User: The target is a NifB/NifX family molybdenum-iron cluster-binding protein from Euryarchaeota.

Target sequence: MKLAVTFSDGEVFGHFGKTEEFKIYEINDGKIMSSTVKDTGGRGHGDIVNFLKEENIDVLICGGLGNGAKNLIEANGIRLYSGITGSADKVAEEFAAGRLSRCTDANCKEHDDGHDCSCGCH

Starting nanobody, numbered sequentially rather than by an antibody scheme: QLQLVESGGGLVQAGGSLRLSCTASGRTRGMGWFRQGPGKEREFVARIKRLSGKTYYADSVKGRFTISRDNAKNTLYLQMNSLKSEDTAVYYCAAALYYTTGGNANVASWGKGTRVTVSS

The two are predicted to dock like this:
Amino acid sequence: MKLAVTFSDGEVFGHFGKTEEFKIYEINDGKIMSSTVKDTGGRGHGDIVNFLKEENIDVLICGGLGNGAKNLIEANGIRLYSGITGSADKVAEEFAAGRLSRCTDANCKEHDDGHDCSCGCH
Amino acid sequence: QLQLVESGGGLVQAGGSLRLSCTASGRTRGMGWFRQGPGKEREFVARIKRLSGKTYYADSVKGRFTISRDNAKNTLYLQMNSLKSEDTAVYYCAAALYYTTGGNANVASWGKGTRVTVSS
Repeated sequence: MKLAVTFSDGEVFGHFGKTEEFKIYEINDGKIMSSTVKDTGGRGHGDIVNFLKEENIDVLICGGLGNGAKNLIEANGIRLYSGITGSADKVAEEFAAGRLSRCTDANCKEHDDGHDCSCGCH
Repeated sequence: QLQLVESGGGLVQAGGSLRLSCTASGRTRGMGWFRQGPGKEREFVARIKRLSGKTYYADSVKGRFTISRDNAKNTLYLQMNSLKSEDTAVYYCAAALYYTTGGNANVASWGKGTRVTVSS
């Protein structure tokens, strides 16, 4: 399977709509087989979803995102883990091992850029 | 279709300077410069991120070349200083969907190129 993580400087990036990079992991049998960073240079919500579809992404891990972005991602068959912070590699390892909790709440609080987001879990 | 038109190439003496321009016909992202020297593969030179404006350079040009943009004019620039004979190439403007490590890119649009010749 293919996992994408919104990415900056080794960390999960906190704002989906402003992410410029994704770290993409190939995962087989609970193990990360390979990874690469793809720098899209910044894209709007719809354009990001098109990128994820073109890359055959099965799962997205991100920090904060709005309800519009969440709905669009899920409508395109991409599993979403939002409200995630920390090292991208460690988070990807936790996901591959089945230890990452899926956030389903839309009540997340903005903490870095001064506006509300729809993430629910940390 | 996005169209990219380069200008500013020419003949220059080693140690000299040139400024390249690339005008785009529409909205751009993943803008960068590539070059192809005689008998060589096309190689990455520099790129600039659309949102943050962060810049990246090939090691061979770092400290000598500066990439910039003018969003009002839809124009990308490459200021080339301290030119060397090995900088002789056709320089291409590119609009990429994304870049990977080492300057590899998924390029959606290329310009036709502008020739730069550095004489010793």

Reply: Every structure and binding outcome here comes from computation, not experiment.

User: What does the binder substitution L97R do?

Reply: L97 hydrogen-bonds through its backbone to the target's R43. Predicted affinity decreases sharply, and no reliable pose emerges. Arginine could make the same backbone bond, so that contact doesn't explain the drop.

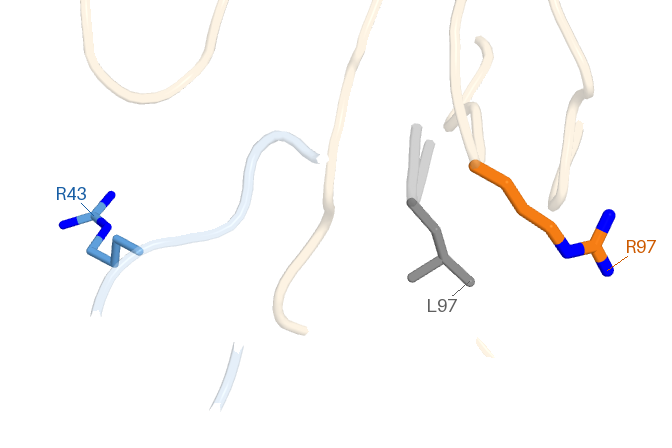
L97R beside target R43, with the old side chain gray, the new one orange and target residues blue. Throughout, dashed lines are the polar contacts of just the one model drawn; the text counts only contacts that most of the models share.

User: What about Y99F?

Reply: Y99 makes a backbone-to-backbone hydrogen bond with target D39. The substitution is expected to hurt, and the binder's placement becomes uncertain. Phenylalanine lacks only the hydroxyl, so that group may matter, though the backbone contact doesn't explain why.

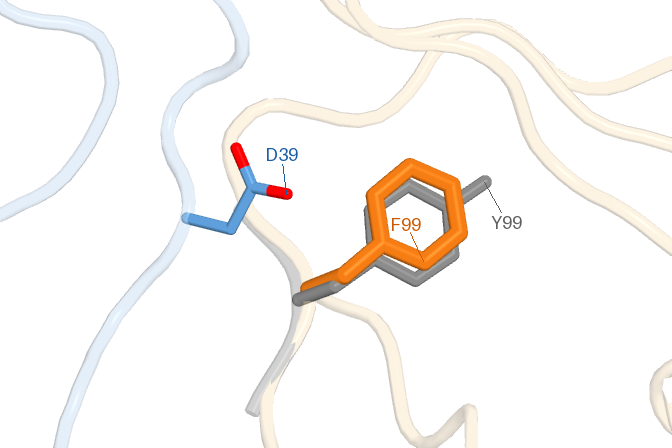
Y99F beside target D39.

User: And L97D together with Y98D?

Reply: L97 has its backbone bond to target R43, while Y98 hydrogen-bonds to target K38 and rests against K38, T40 and F51. The pair is expected to reduce affinity greatly, leaving no dependable pose. Losing the aromatic packing is a plausible cause, but this step cannot separate the two substitutions.

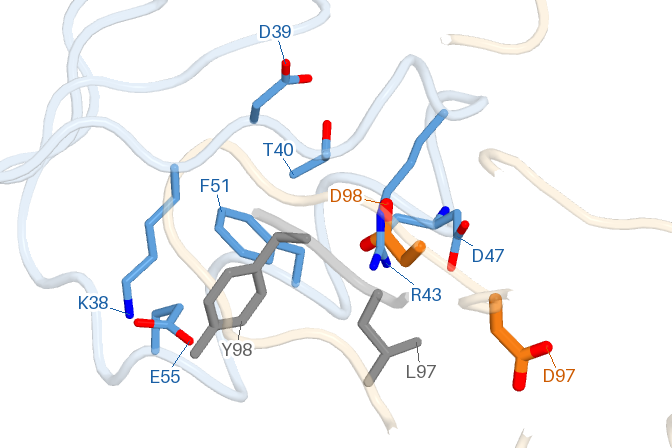
L97D and Y98D laid onto the parent's pose, with target K38, T40, R43 and F51 among the residues drawn.

User: How does S52N fare?

Reply: S52 hydrogen-bonds to target E20 through both backbone and side chain. Predicted affinity decreases, and the new contacts are unclear. The longer asparagine may not reproduce the geometry of serine's hydroxyl.

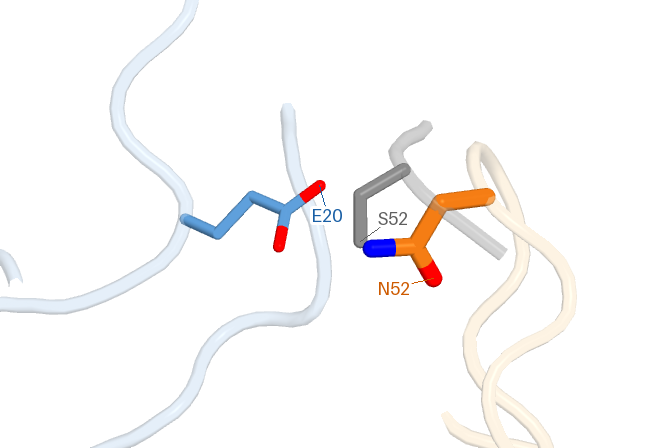
S52N beside target E20.

User: What happens with R47H?

Reply: The binder's R47 lies against target D39 and forms a salt bridge with it. Histidine is expected to hurt badly, with no convincing bound arrangement. Shorter and mostly uncharged, it probably cannot maintain the bridge.

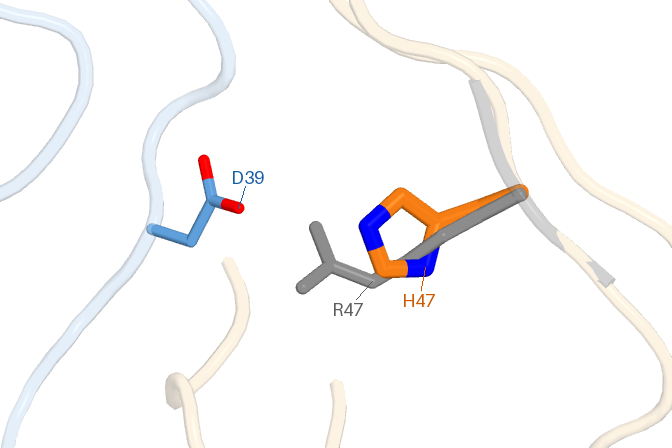
R47H laid onto the parent's pose, beside target D39.

User: Suppose R29Y and K49L are combined.

Reply: R29 forms a salt bridge with target D47 and leans on the target's like-charged R43. K49 bridges to target E20, E21 and D39 and touches G41. Predicted affinity decreases, and the pose is unresolved. Losing the salt bridges probably outweighs any relief from repulsion, though neither substitution can be blamed individually.

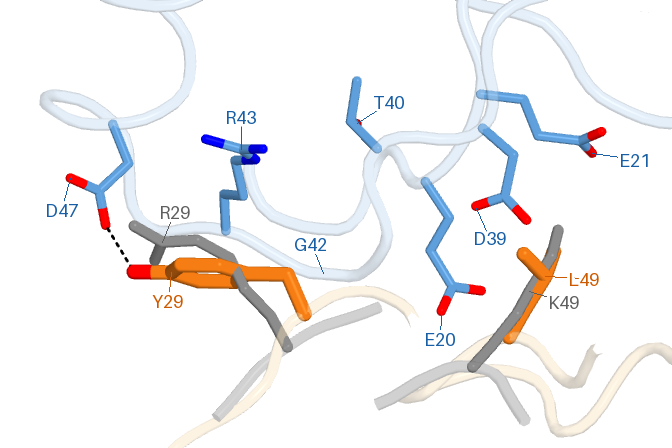
R29Y and K49L, with target residues including E20, E21, D39, R43 and D47.

User: What does Y99A do?

Reply: Y99 pairs its backbone with that of target D39. Alanine is expected to reduce affinity substantially, and no trustworthy pose results. Since alanine could make the same backbone bond, a large ring may be needed to support the loop's shape.

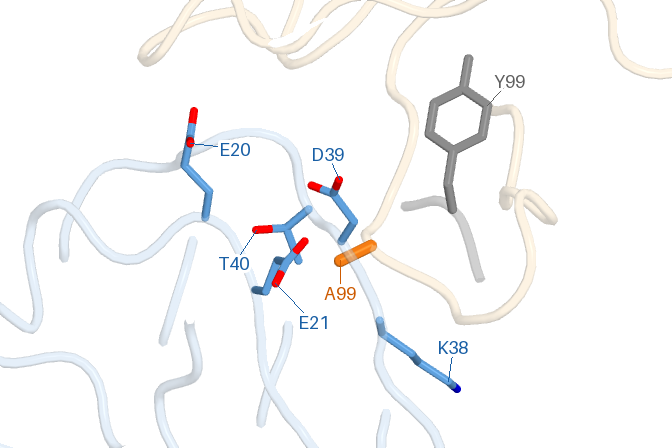
Y99A laid onto the parent's pose, with target E20, E21, K38, D39 and T40.

User: How about T28D with L51I?

Reply: T28 has no consistent target contact. L51 sits against target E20 and G42 and shares a backbone hydrogen bond with G41. Predicted affinity increases, so this variant becomes the parent sequence.

D28 only grazes target D47, but the binder's R27 gains a salt bridge to it. I51 nestles against target K18 as well as E20 and G42, and its backbone now bonds to E20 instead of G41. The broader packing or the new bridge could be responsible; neither substitution is tested alone.

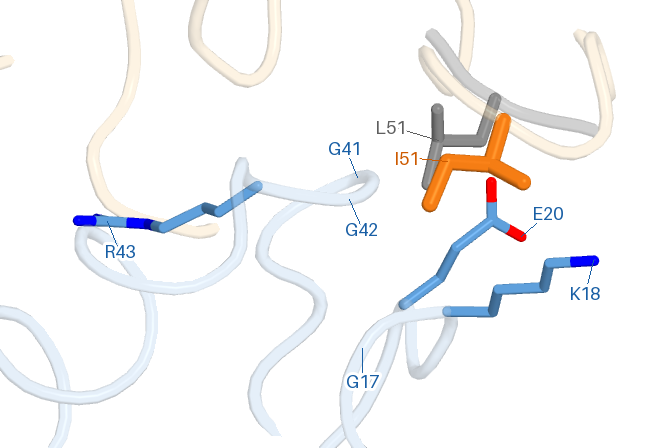
L51I with target G17, K18, E20, G41, G42 and R43.

User: What is the effect of G53P?

Reply: G53 makes no lasting contact with the target. Predicted affinity decreases steeply, without a credible pose. Proline restricts the backbone and may distort the loop carrying binder residues 49 to 52.

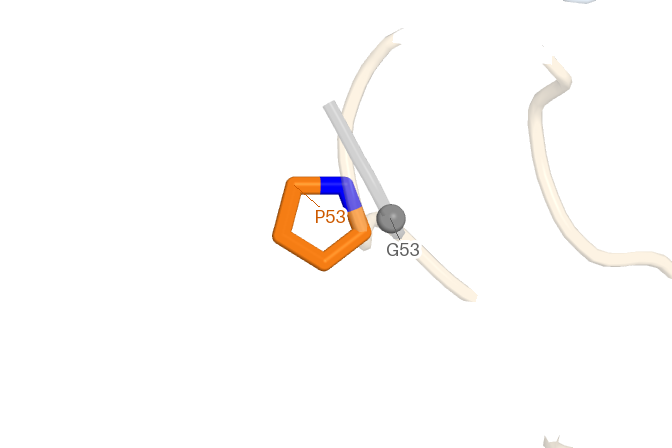
G53P laid onto the parent's pose, with no target residue close enough to draw.

User: What does L97R do in this parent sequence?

Reply: Leucine's contact is the backbone bond to target R43. At this step arginine is expected to enhance affinity, and it is carried forward. R97 keeps that bond, while the binder's Y98 loses its packing against target T40. These contacts don't explain the reversal, but the effect appears to depend on T28D, L51I or both.

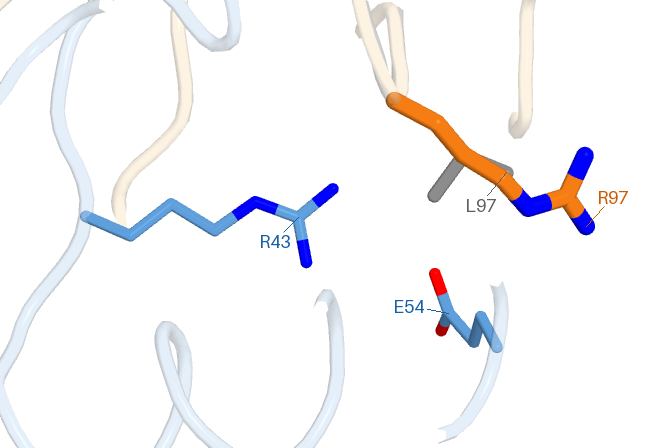
L97R with target R43 and E54.

User: And Y99W?

Reply: Y99 has the backbone bond to target D39. Tryptophan is expected to help and joins the parent sequence. W99 preserves that bond, although the binder's K49 loses its salt bridge to target E20. The variants here suggest a preference for a large ring bearing a polar group, but no new contact accounts for it.

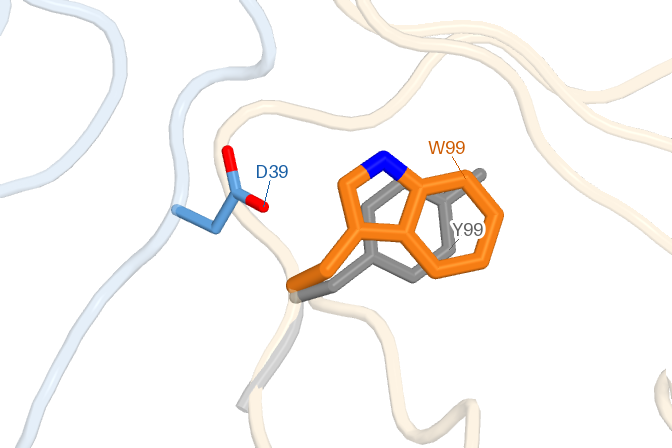
Y99W beside target D39.

User: What follows from R50S?

Reply: R50 pairs backbones with target G41 and hydrogen-bonds to the backbone of G42. Predicted affinity decreases markedly. Serine keeps both bonds and adds another to G41, yet the binder's R29 loses its salt bridge to target D47. Arginine at 50 may therefore help position the neighboring loop.

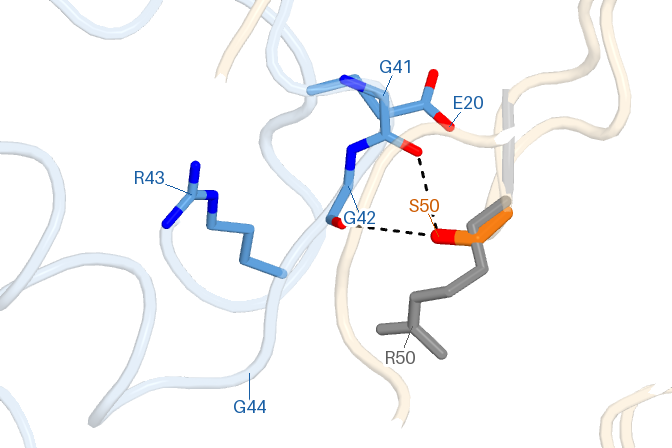
R50S with target E20, G41, G42, R43 and G44.

User: And Y98Q?

Reply: Y98 hydrogen-bonds to target K38 and lies against K38 and F51. Glutamine is expected to hurt severely, and the binder cannot be placed reliably. Glutamine can form hydrogen bonds but probably cannot replace the ring's flat packing surface.

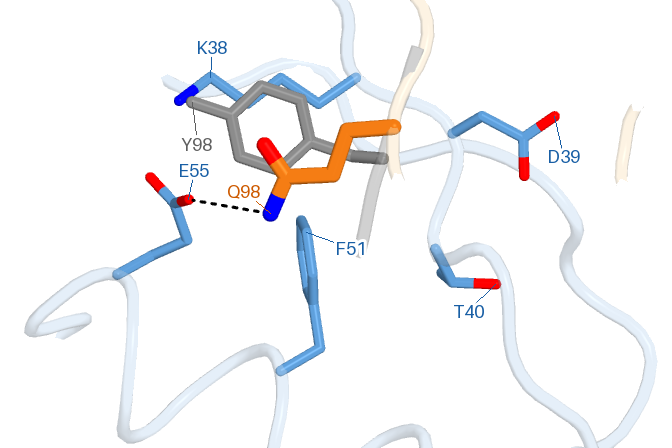
Y98Q with target K38, D39, T40, F51 and E55.

User: What about R97H plus Y98R?

Reply: R97 bonds through its backbone to target R43, and Y98 engages target K38 and F51. Together the substitutions are expected to reduce affinity greatly, with no settled pose. Arginine at 98 removes the ring and may repel K38, although R97H could also contribute.

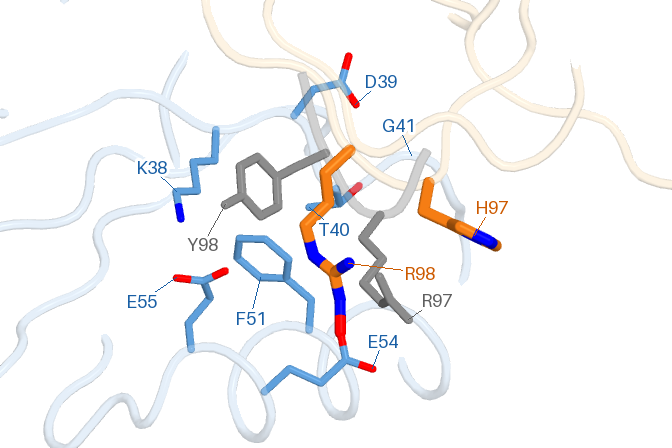
R97H and Y98R, with target residues including K38, F51, E54 and E55.

User: How does T100Y fare?

Reply: T100 just brushes target V37 and K38. Predicted affinity decreases. Tyrosine also reaches target T36, but all its contacts stay marginal, so the extra bulk seemingly finds nothing useful to fill.

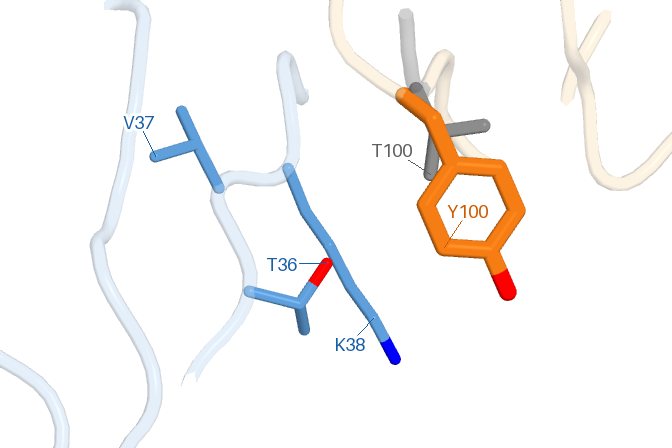
T100Y with target T36, V37 and K38.

User: What does Y98H do?

Reply: Y98 rests on target K38 and F51 and hydrogen-bonds to K38. Histidine is expected to hurt considerably. It packs against target K38, T40 and F51 but lacks the hydrogen bond, suggesting that ring packing alone is not enough.

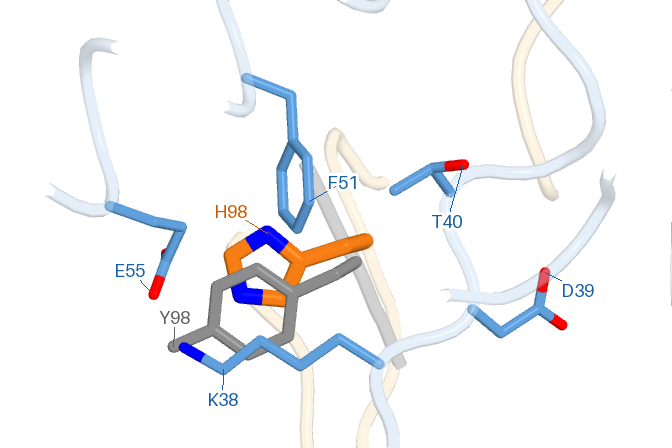
Y98H with target K38, D39, T40, F51 and E55.

User: Which design is best overall?

Reply: The variant carrying T28D, L51I, L97R and Y99W, whose predicted affinity is far above the starting nanobody's.

Final sequence: QLQLVESGGGLVQAGGSLRLSCTASGRDRGMGWFRQGPGKEREFVARIKRISGKTYYADSVKGRFTISRDNAKNTLYLQMNSLKSEDTAVYYCAAARYWTTGGNANVASWGKGTRVTVSS

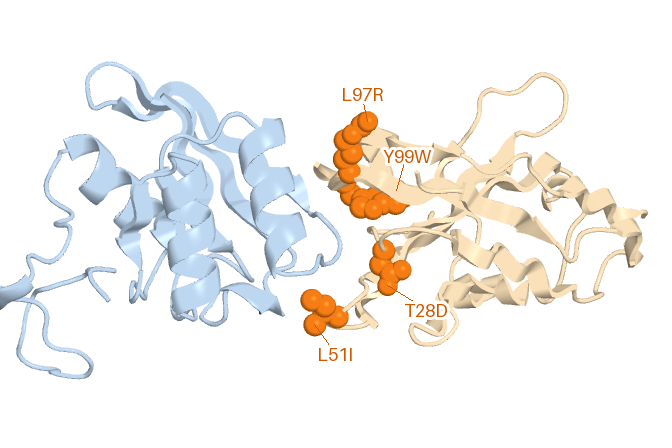
The whole final complex, with the target pale blue, the binder pale orange and side chains that differ from the start as orange spheres.

User: What does this target want from a binder?

Reply: The predictions favor positive side chains facing the target's acidic residues: binder R47 at D39, K49 at E21 and D39, and R29 at D47. They also favor tyrosine at 98, which combines packing against target K38 and F51 with a hydrogen bond to K38.

Backbone hydrogen bonds run along the target's D39 to R43 stretch, from binder W99, G30, R50 and R97. Side chains still matter there: tryptophan is preferred at 99 and arginine at 50, while arginine at 97 is expected to help only after T28D and L51I. Near target E20, the favored design has a branched hydrophobic residue at 51 and a small hydroxyl at 52.

The predictions argue against removing those salt-bridging charges, replacing Y98, shrinking residue 50 or 99, or introducing asparagine at 52, proline at 53 or tyrosine at 100.